Editing an antibody against a DUF3630 family protein

A protein surface that mixes carboxylates with aromatic rings poses two problems at once. The rings reward close nonpolar contact, while the acids are costly to strip of water unless they receive a hydrogen bond or an opposite charge. The target here, a DUF3630 family protein from Chitinophagaceae, is rich in both.

Target sequence: MNPTLRNHVGYNEAVLDDDASYEKFHRWADVIADKLKISFTKKLDDFEALYWDFIYKGTALTLSFNIFNGISVFPSLEEKSEHFENAAIAELVDALKDADPGEA

Starting antibody Fv, heavy and light variable domains: VH: QVQLVQSGPEVKKPGASVKVSCKASGYTFTDAVYSWVRQAPGQGLEWLGWIEDDTGKTNYAQKFQGRVTMTTDTSTSTASMELRSLRSDDTAVYYCARRHIHSYYLLREGKKPRPRPWGQGTLVTVSS VL: DIQMTQSPVSLSASVGDRVTITCRASQSISRLLNWYQQKPGRAPKLLIYYRDGRMTGGPSRFSGRGSETEFSLTISSLQPEDFATYYCQQLAKKRKTFGQGTKLEIK

Here is the predicted structure of the unmutated complex.
Amino acid sequence: MNPTLRNHVGYNEAVLDDDASYEKFHRWADVIADKLKISFTKKLDDFEALYWDFIYKGTALTLSFNIFNGISVFPSLEEKSEHFENAAIAELVDALKDADPGEA
Amino acid sequence: QVQLVQSGPEVKKPGASVKVSCKASGYTFTDAVYSWVRQAPGQGLEWLGWIEDDTGKTNYAQKFQGRVTMTTDTSTSTASMELRSLRSDDTAVYYCARRHIHSYYLLREGKKPRPRPWGQGTLVTVSS
Amino acid sequence: DIQMTQSPVSLSASVGDRVTITCRASQSISRLLNWYQQKPGRAPKLLIYYRDGRMTGGPSRFSGRGSETEFSLTISSLQPEDFATYYCQQLAKKRKTFGQGTKLEIK
């Protein structure tokens, strides 16, 4: 599955899997850490979502799981994002093209 | 605070369609989901489906696939649910409920999840 | 769709009693289960989220437990306002399904 872009007011979101599970989230986290050569800096686990922060190309991004939206990456600043944050999302989409987190 | 106000009661004949609306006020985000749930008299809750406010993406319960259409109108802050080919067993109170999809900003700042409001319910009666 | 089966369907109890309501899923849902309380003529109210999360300002006498396919809601000491119908709802799949409900009545 190739990442797609979702537009919000002020920022772009890279959708990795729009029908996903906690297990697929962890697999995507491993893929991102390996392919992008990053480590997760903060992990926030909540009642209906997971939010794991990392730095990519000098920009703070968040890997997200949400029971409605699946698995995605968005700039940690959200609507406060600027050119650099959205450029990092576009570069991430390219870097993850043809990535395969595996199946359950 | 977010409030959901639903359209008034409906009386329909079998075979007709009904459209129930749900108007939201007091919200600050468009990243939300509207869920639709019904309850027949003396019965339990039955989930019909959900729709994403900003994308219009839907998921319907298998039982209602083909009979239900959900829409949103962001210019009027209104979600709508249409149920077609009504039968007497579609008589129920129909509820909308709204929740914000992305709560990361609130959680990062140590704030608790916001309440998930429900509409007041709309009675739809189907009788011959 | 994931089927949710509640038991008992109905329960009579007295103020001060400890009661437990169960919910079984037809497949694993991890901890992705909400509990709702509904009083007659009113919309349901979210009581417990994601198995064991208590809503802000919610009474501490309500607690949730379980995992995978077996879940329970316990009320440690019933109060008059707790006589209501309780529903579980799974959130593991996009199609969110409810249990059939458990009616808690005064004895």
């Amino acid at each position: 599955m190739n990442p797609t872009l979702r537009n919000h007011v002020g920022y772009n979101e890279a959708v990795l899997d729009d029908d996903a599970s906690y297990e697929k989230f962890h697999r995507w986290a491993d893929v991102i850490a390996d392919k992008l050569k990053i480590s997760f800096t903060k992990k926030l686990d909540d009642f209906e979502a997971l939010y794991w922060d990392f730095i990519y190309k000098g920009t703070a991004l968040t890997l997200s799981f949400n029971i409605f939206n699946g698995i995605s990456v968005f700039p940690s600043l959200e609507e406060k994002s600027e050119h650099f944050e959205n450029a990092a999302i576009a570069e991430l989409v390219d870097a993850l093209k043809d990535a395969d987190p595996g199946e359950a | 605070q977010v409030q959901l106000v639903q359209s008034g009661p409906e009386v329909k004949k079998p075979g007709a369609s009904v459209k129930v609306s749900c108007k939201a006020s007091g919200y600050t985000f468009t990243d939300a989901v509207y869920s639709w749930v019904r309850q027949a008299p003396g019965q339990g809750l039955e989930w019909l489906g959900w729709i994403e406010d900003d994308t219009g993406k839907t998921n319907y319960a298998q039982k209602f696939q083909g009979r239900v259409t959900m829409t949103t109108d962001t210019s009027t802050s209104t979600a709508s649910m249409e149920l077609r080919s009504l039968r007497s067993d579609d008589t129920a109170v129909y509820y909308c409920a709204r929740r914000h999809i992305h709560s990361y900003y609130l959680l990062r700042e140590g704030k608790k999840p916001r309440p998930r409001p429900w509409g007041q319910g709309t009675l739809v009666t189907v009788s011959s | 769709d994931i089927q949710m089966t509640q038991s008992p369907v109905s329960l009579s109890a007295s103020v001060g009693d400890r009661v437990t309501i169960t919910c079984r899923a037809s497949q694993s849902i991890s901890r992705l289960l909400n509990w709702y309380q509904q009083k007659p003529g009113r919309a349901p109210k979210l009581l417990i989220y994601y198995r064991d999360g208590r809503m802000t300002g919610g009474p501490s006498r309500f607690s949730g437990r379980g995992s995978e396919t077996e879940f329970s809601l316990t009320i440690s000491s019933l109060q008059p306002e707790d006589f209501a119908t309780y529903y579980c709802q799974q959130l593991a799949k996009k199609r969110k399904t409810f249990g059939q409900g458990t009616k808690l009545e005064i004895k």

All structures and outcomes below were computed, and no affinity was measured. Numbering runs sequentially along each chain, and residues marked heavy or light belong to the antibody. Each variant was made from the running best and compared with it. The starting antibody, which held that role first, had no reliably predicted placement on the target.

Light K94R, in CDR-L3, was predicted to make the antibody bind worse. Arginine kept the positive charge on a larger, flatter group, but neither design docked convincingly, so contacts could not explain the loss.

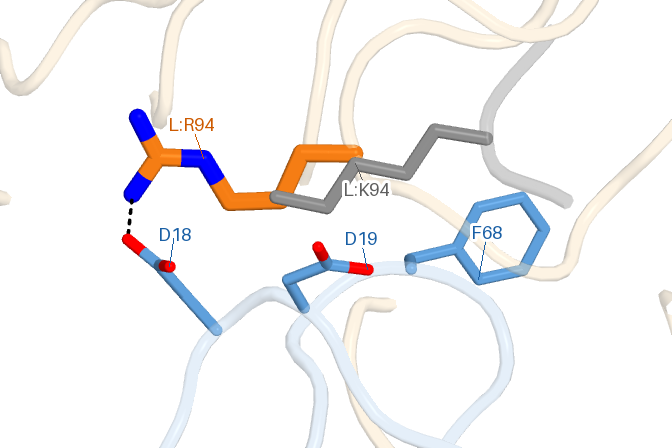
Light K94R near target Asp18, Asp19 and Phe68, with the old side chain gray, the new one orange and target residues blue. The close-ups each come from a single predicted structure, whose polar contacts are dashed; some don't hold up in repeat predictions, and the text doesn't count them.

Under heavy E52D and light R31D, predicted affinity moved downward. One edit shortened an acid in CDR-H2 and the other reversed a charge in CDR-L1. Extra negative charge may have suited an acidic target poorly, though the placement remained uncertain and neither edit was isolated.

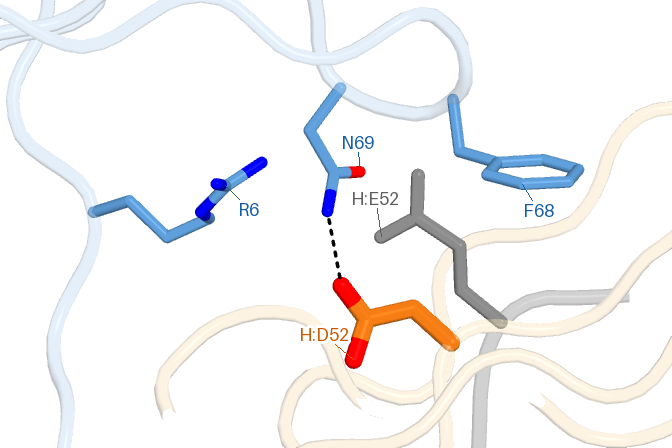
Heavy E52D near target Arg6, Phe68 and Asn69.

Heavy D31F impaired modelled binding. It traded a small CDR-H1 acid for an aromatic ring, and no dependable interface emerged to show why that hurt.

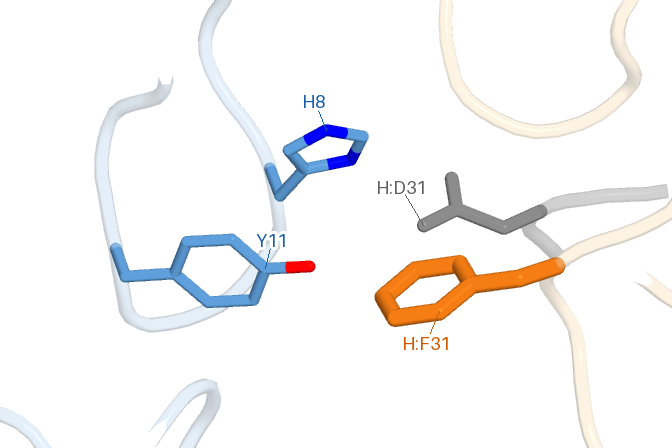
Heavy D31F near target His8 and Tyr11.

The heavy D54N and Y104V mutant was expected to bind less avidly than the running best. It lost a charge from CDR-H2 and a ring and hydroxyl from CDR-H3. With the complex still ill defined, neither loss could be singled out.

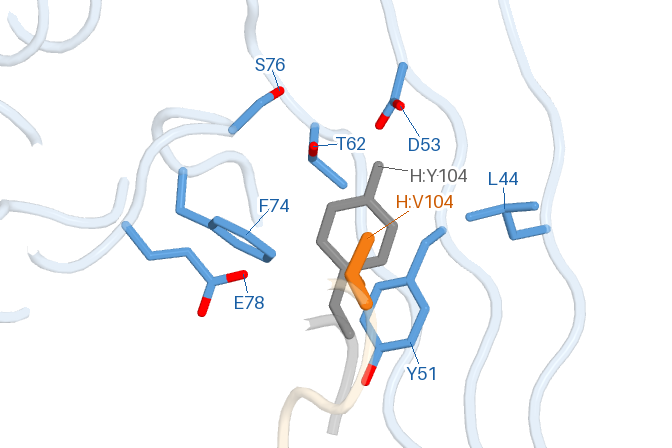
Heavy Y104V near target Leu44, Tyr51, Asp53, Thr62, Phe74, Ser76 and Glu78.

Computationally, the antibody carrying heavy L107T bound unfavorably compared with the running best. Threonine made this CDR-H3 position smaller and more polar, but there were no trustworthy contacts to interpret.

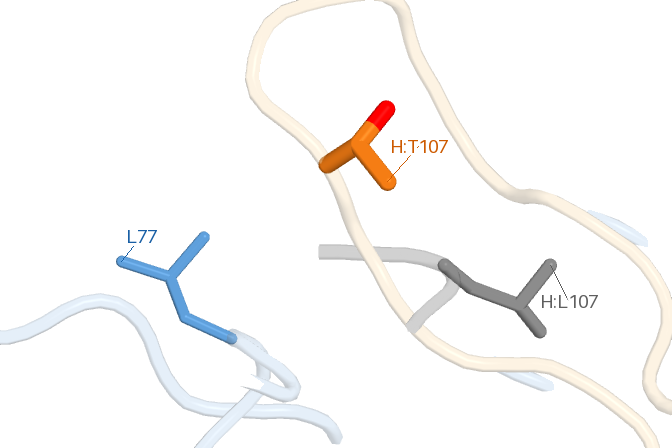
Heavy L107T near target Leu77, with the old antibody laid onto the new pose.

Heavy P113V gave worse predicted binding. Removing proline could have loosened the long CDR-H3 loop, although the unsettled docking left that a guess.

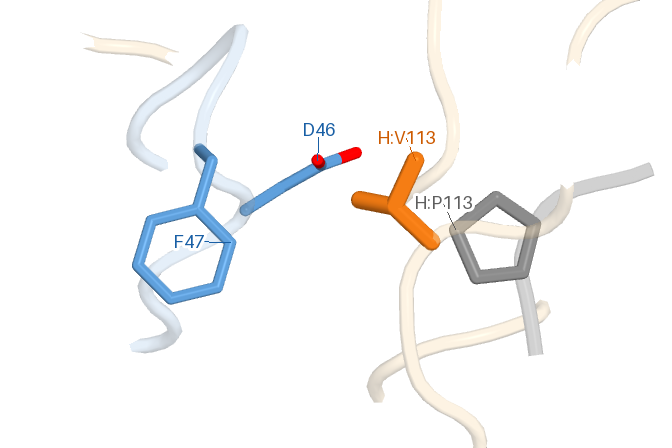
Heavy P113V near target Asp46 and Phe47.

With light L32E, computed affinity fell. A carboxylate replaced a hydrocarbon side chain in CDR-L1, again without yielding a credible complex. The starting antibody remained the running best.

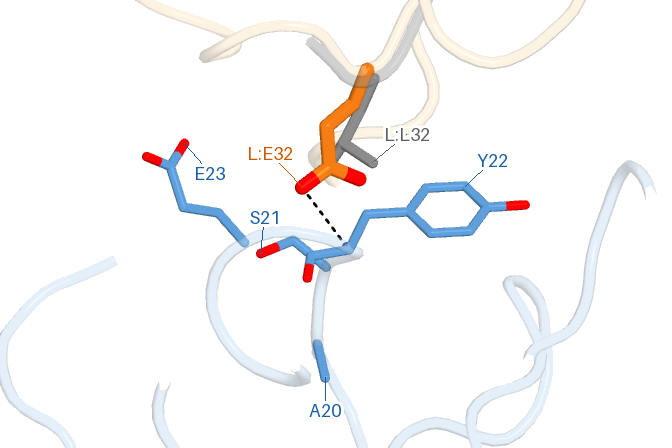
Light L32E near target Ala20, Ser21, Tyr22 and Glu23, with the old antibody laid onto the new pose.

Light Y50D enhanced predicted binding and was carried forward. Where the design with tyrosine had found no clear placement, this one did: the new CDR-L2 aspartate hydrogen-bonded to target Tyr22, in a helix, and lay against target Glu48, in a loop. An acid beside an acid is hardly ideal, so the benefit may have come from shedding a bulky ring as much as from the new bond.

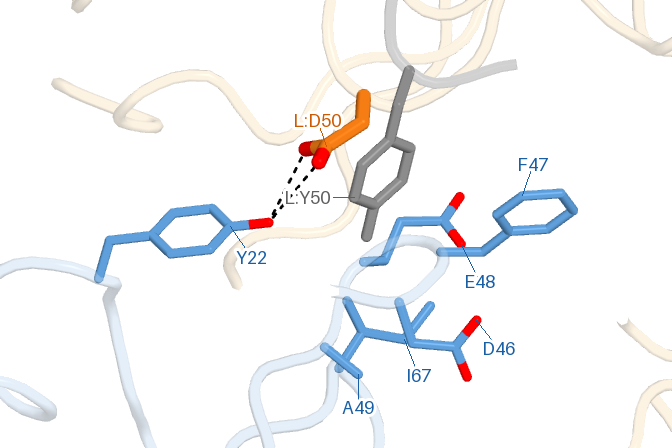
Light Y50D near target Tyr22, Asp46, Phe47, Glu48, Ala49 and Ile67.

The light K93S mutant was expected to bind far less avidly than the running best. Light Lys93, in CDR-L3, had formed a salt bridge with target Asp19. Serine is short and uncharged, and with it the docking became uncertain again, suggesting that this charge pair had helped anchor the antibody.

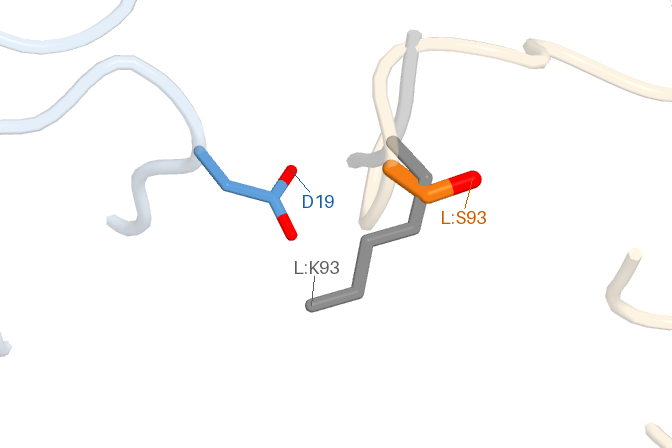
Light K93S near target Asp19, with the variant laid onto the earlier design's pose.

In the calculation, heavy W50I and L107N with light Y49E bound less favorably than the running best. Heavy Trp50 in CDR-H2 had rested against target Phe68, heavy Leu107 against target Asp46, and light Tyr49 in the framework against target Phe47. The variant had no reliable placement. Shrinking one of these side chains and making two more polar plausibly weakened the packing, though their separate costs were unknown.

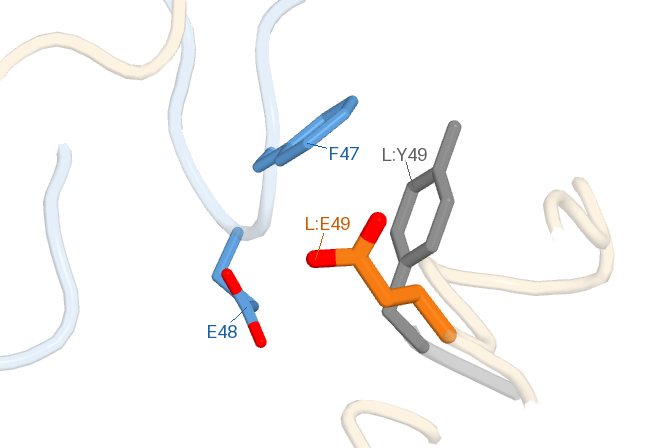
Light Y49E near target Phe47 and Glu48, with the variant laid onto the earlier design's pose.

Heavy R116Y with light K94R made predicted binding far worse. Heavy Arg116, in CDR-H3, had touched target Phe47 and formed a salt bridge with Glu48, while light Lys94 had paired with target Asp18. The defined interface was lost. Tyrosine could not supply the missing charge, but K94R had already fared worse alone, so either edit might have contributed.

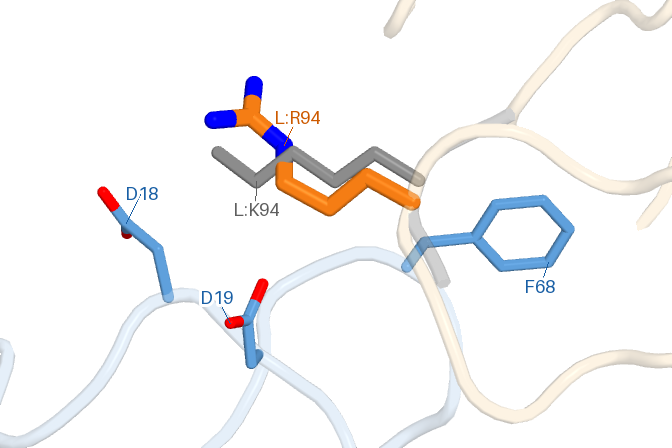
Light K94R near target Asp18, Asp19 and Phe68.

Under heavy L107I and light R31P, predicted affinity scarcely moved, and the running best was retained. Isoleucine kept leucine's contact with target Asp46, and proline kept arginine's with target Tyr22. Light Leu32 gained contact with target Ile67, while light Asp50 lost its bond to Tyr22 and came close to the like charge of Glu48. These shifts may have offset each other.

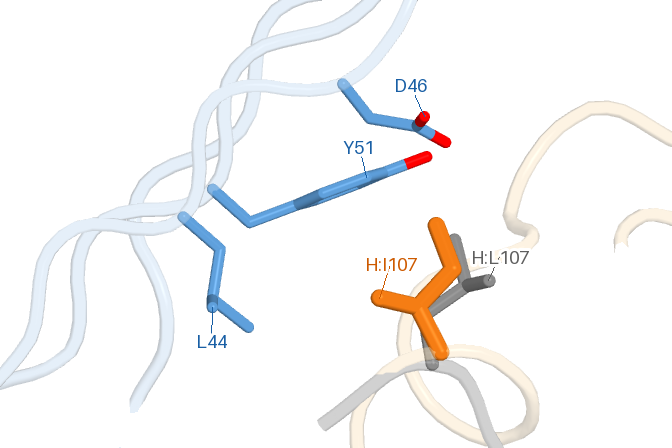
Heavy L107I near target Leu44, Asp46 and Tyr51.

Heavy E52N, S103I and R114P together improved modelled binding and were all kept. Heavy Ser103, in CDR-H3, had only grazed target Asp46, whereas isoleucine settled against the rings of target Phe47 and Tyr51. Neighboring heavy Tyr104 gained a hydrogen bond to target Thr62 and contacts with Phe74 and Ser76. Heavy Asn52 gave up glutamate's salt bridge with target Arg6 for a faint contact with Asn69, and heavy position 114 made no lasting contact either way. Hydrogen bonds to target His8 and Tyr51 also disappeared, as did a repulsion between heavy Lys57 and target Arg6. Better CDR-H3 packing was a plausible cause, but no edit was isolated.

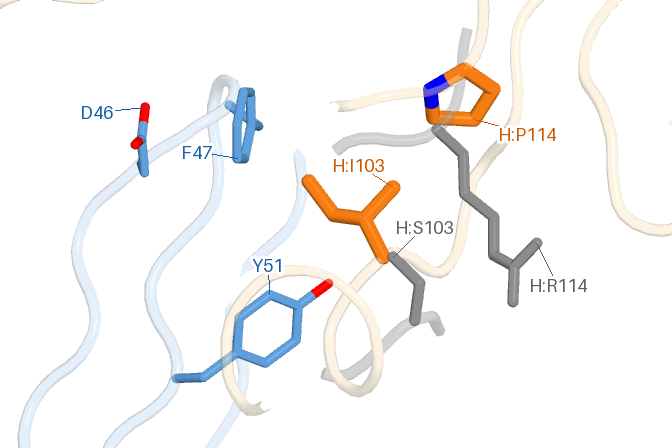
Heavy S103I and R114P near target Asp46, Phe47 and Tyr51.

The heavy I101V and Y105P mutant was expected to bind more avidly, and it became the running best. Within CDR-H3, valine kept isoleucine's contact with target Phe68, and proline, like tyrosine, merely brushed target Glu78. Light Asp50 formed a hydrogen bond to target Tyr22, while light-chain contacts were lost at Ser30, Leu32 and Asn34. The contacts did not clearly explain the gain.

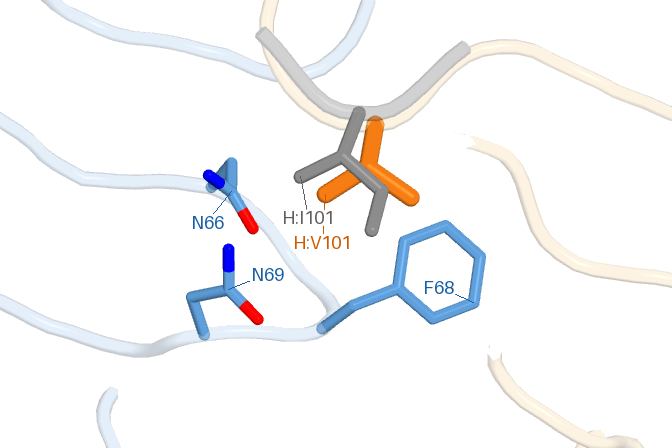
Heavy I101V near target Asn66, Phe68 and Asn69.

Computationally, heavy R108V with light K94N bound much less favorably than the running best. Heavy Arg108, in CDR-H3, had formed a salt bridge with target Glu78 and a hydrogen bond to the Ser76 backbone, and valine held no persistent contact. Light Asn94 hydrogen-bonded to target Asp19, which lysine had lain against. New polar contacts arose at heavy Asn52, Lys57 and Arg99, but heavy Ile103 lost its backbone bond to target Tyr51 and heavy Tyr104 left Ser76. Removing two positive charges beside target acids probably outweighed the gains.

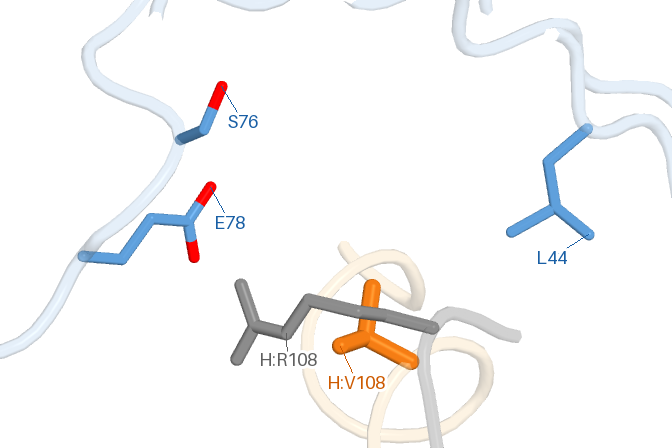
Heavy R108V near target Leu44, Ser76 and Glu78.

Heavy H100Y and P105R made predicted binding better, and both were carried forward. Where proline had hardly reached target Glu78, the long arginine formed salt bridges with both Glu78 and Glu79. Heavy His100 had lightly touched target Phe47 and Phe68, and tyrosine made no consistent contact. Target Asp45 lost both a salt bridge with light Arg31 and a repulsion with light Asp50. The new charge pairs were the likeliest benefit, although the two edits were not separated.

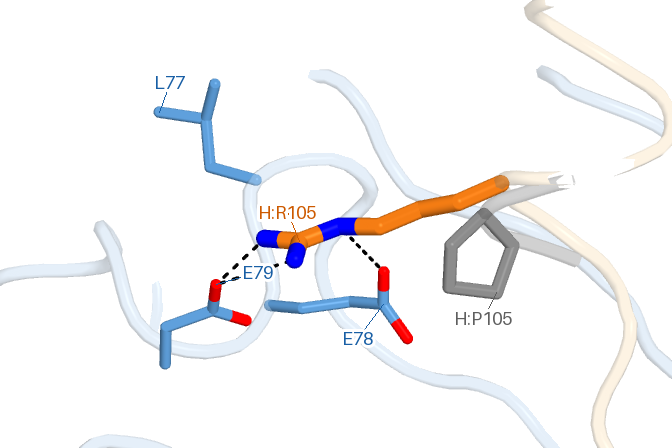
Heavy P105R near target Leu77, Glu78 and Glu79.

Under light L32R, predicted affinity dropped, and the edit was discarded. Leucine had nestled against target Phe47 and Glu48. Arginine instead touched target Tyr22 and formed a salt bridge with Asp45, which light Arg31 also engaged. Light Leu91 gained contact with target Glu48 as light Asp50 lost it. Since glutamate had also fared worse here, the position seemed to prefer a nonpolar side chain to either charge.

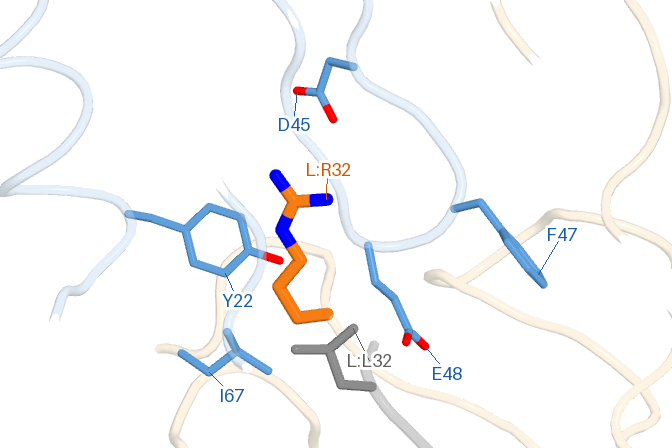
Light L32R near target Tyr22, Asp45, Phe47, Glu48 and Ile67.

The best design overall therefore carried light Y50D and heavy E52N, H100Y, I101V, S103I, Y105R and R114P. It had a confidently modelled interface and was predicted to bind far better than the starting antibody.

Final sequences: VH: QVQLVQSGPEVKKPGASVKVSCKASGYTFTDAVYSWVRQAPGQGLEWLGWINDDTGKTNYAQKFQGRVTMTTDTSTSTASMELRSLRSDDTAVYYCARRYVHIYRLLREGKKPPPRPWGQGTLVTVSS VL: DIQMTQSPVSLSASVGDRVTITCRASQSISRLLNWYQQKPGRAPKLLIYDRDGRMTGGPSRFSGRGSETEFSLTISSLQPEDFATYYCQQLAKKRKTFGQGTKLEIK

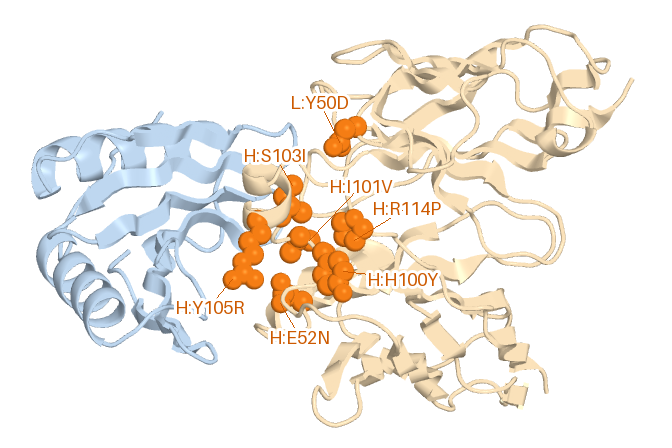
The whole final complex, with the target pale blue, the antibody pale orange and side chains that differ from the start as orange spheres.

For this target, the predictions favored a nonpolar and aromatic center built largely from CDR-H3. Heavy Ile103 and Leu107 covered target Asp46 and Tyr51, while heavy Tyr104 spread across the strand residues Leu44, Tyr51 and Phe74 and hydrogen-bonded to Asp53 and Thr62. Target Phe68 was enclosed by heavy Val33, Trp50, Arg99 and Val101 and light Lys96. Light Leu32 supplied hydrocarbon against target Phe47, and heavy Asp31 and Asn52 offered short polar groups to target Asn69.

Around that center, the models favored long basic side chains at the acidic loops: heavy Arg105 for target Glu78 and Glu79, heavy Arg99 for Glu48, and light Lys94 for Asp19. Light position 50 did better with aspartate than tyrosine, even though it ended near the like charges of target Asp46 and Glu48. The predictions argued against serine at light 93, either charge at light 32 and a polar residue at heavy 107. They also advised caution in replacing light Lys94 or heavy Arg108 and Arg116, though the two arginines were only changed alongside other edits. An added salt bridge was not enough when it came at the expense of packing.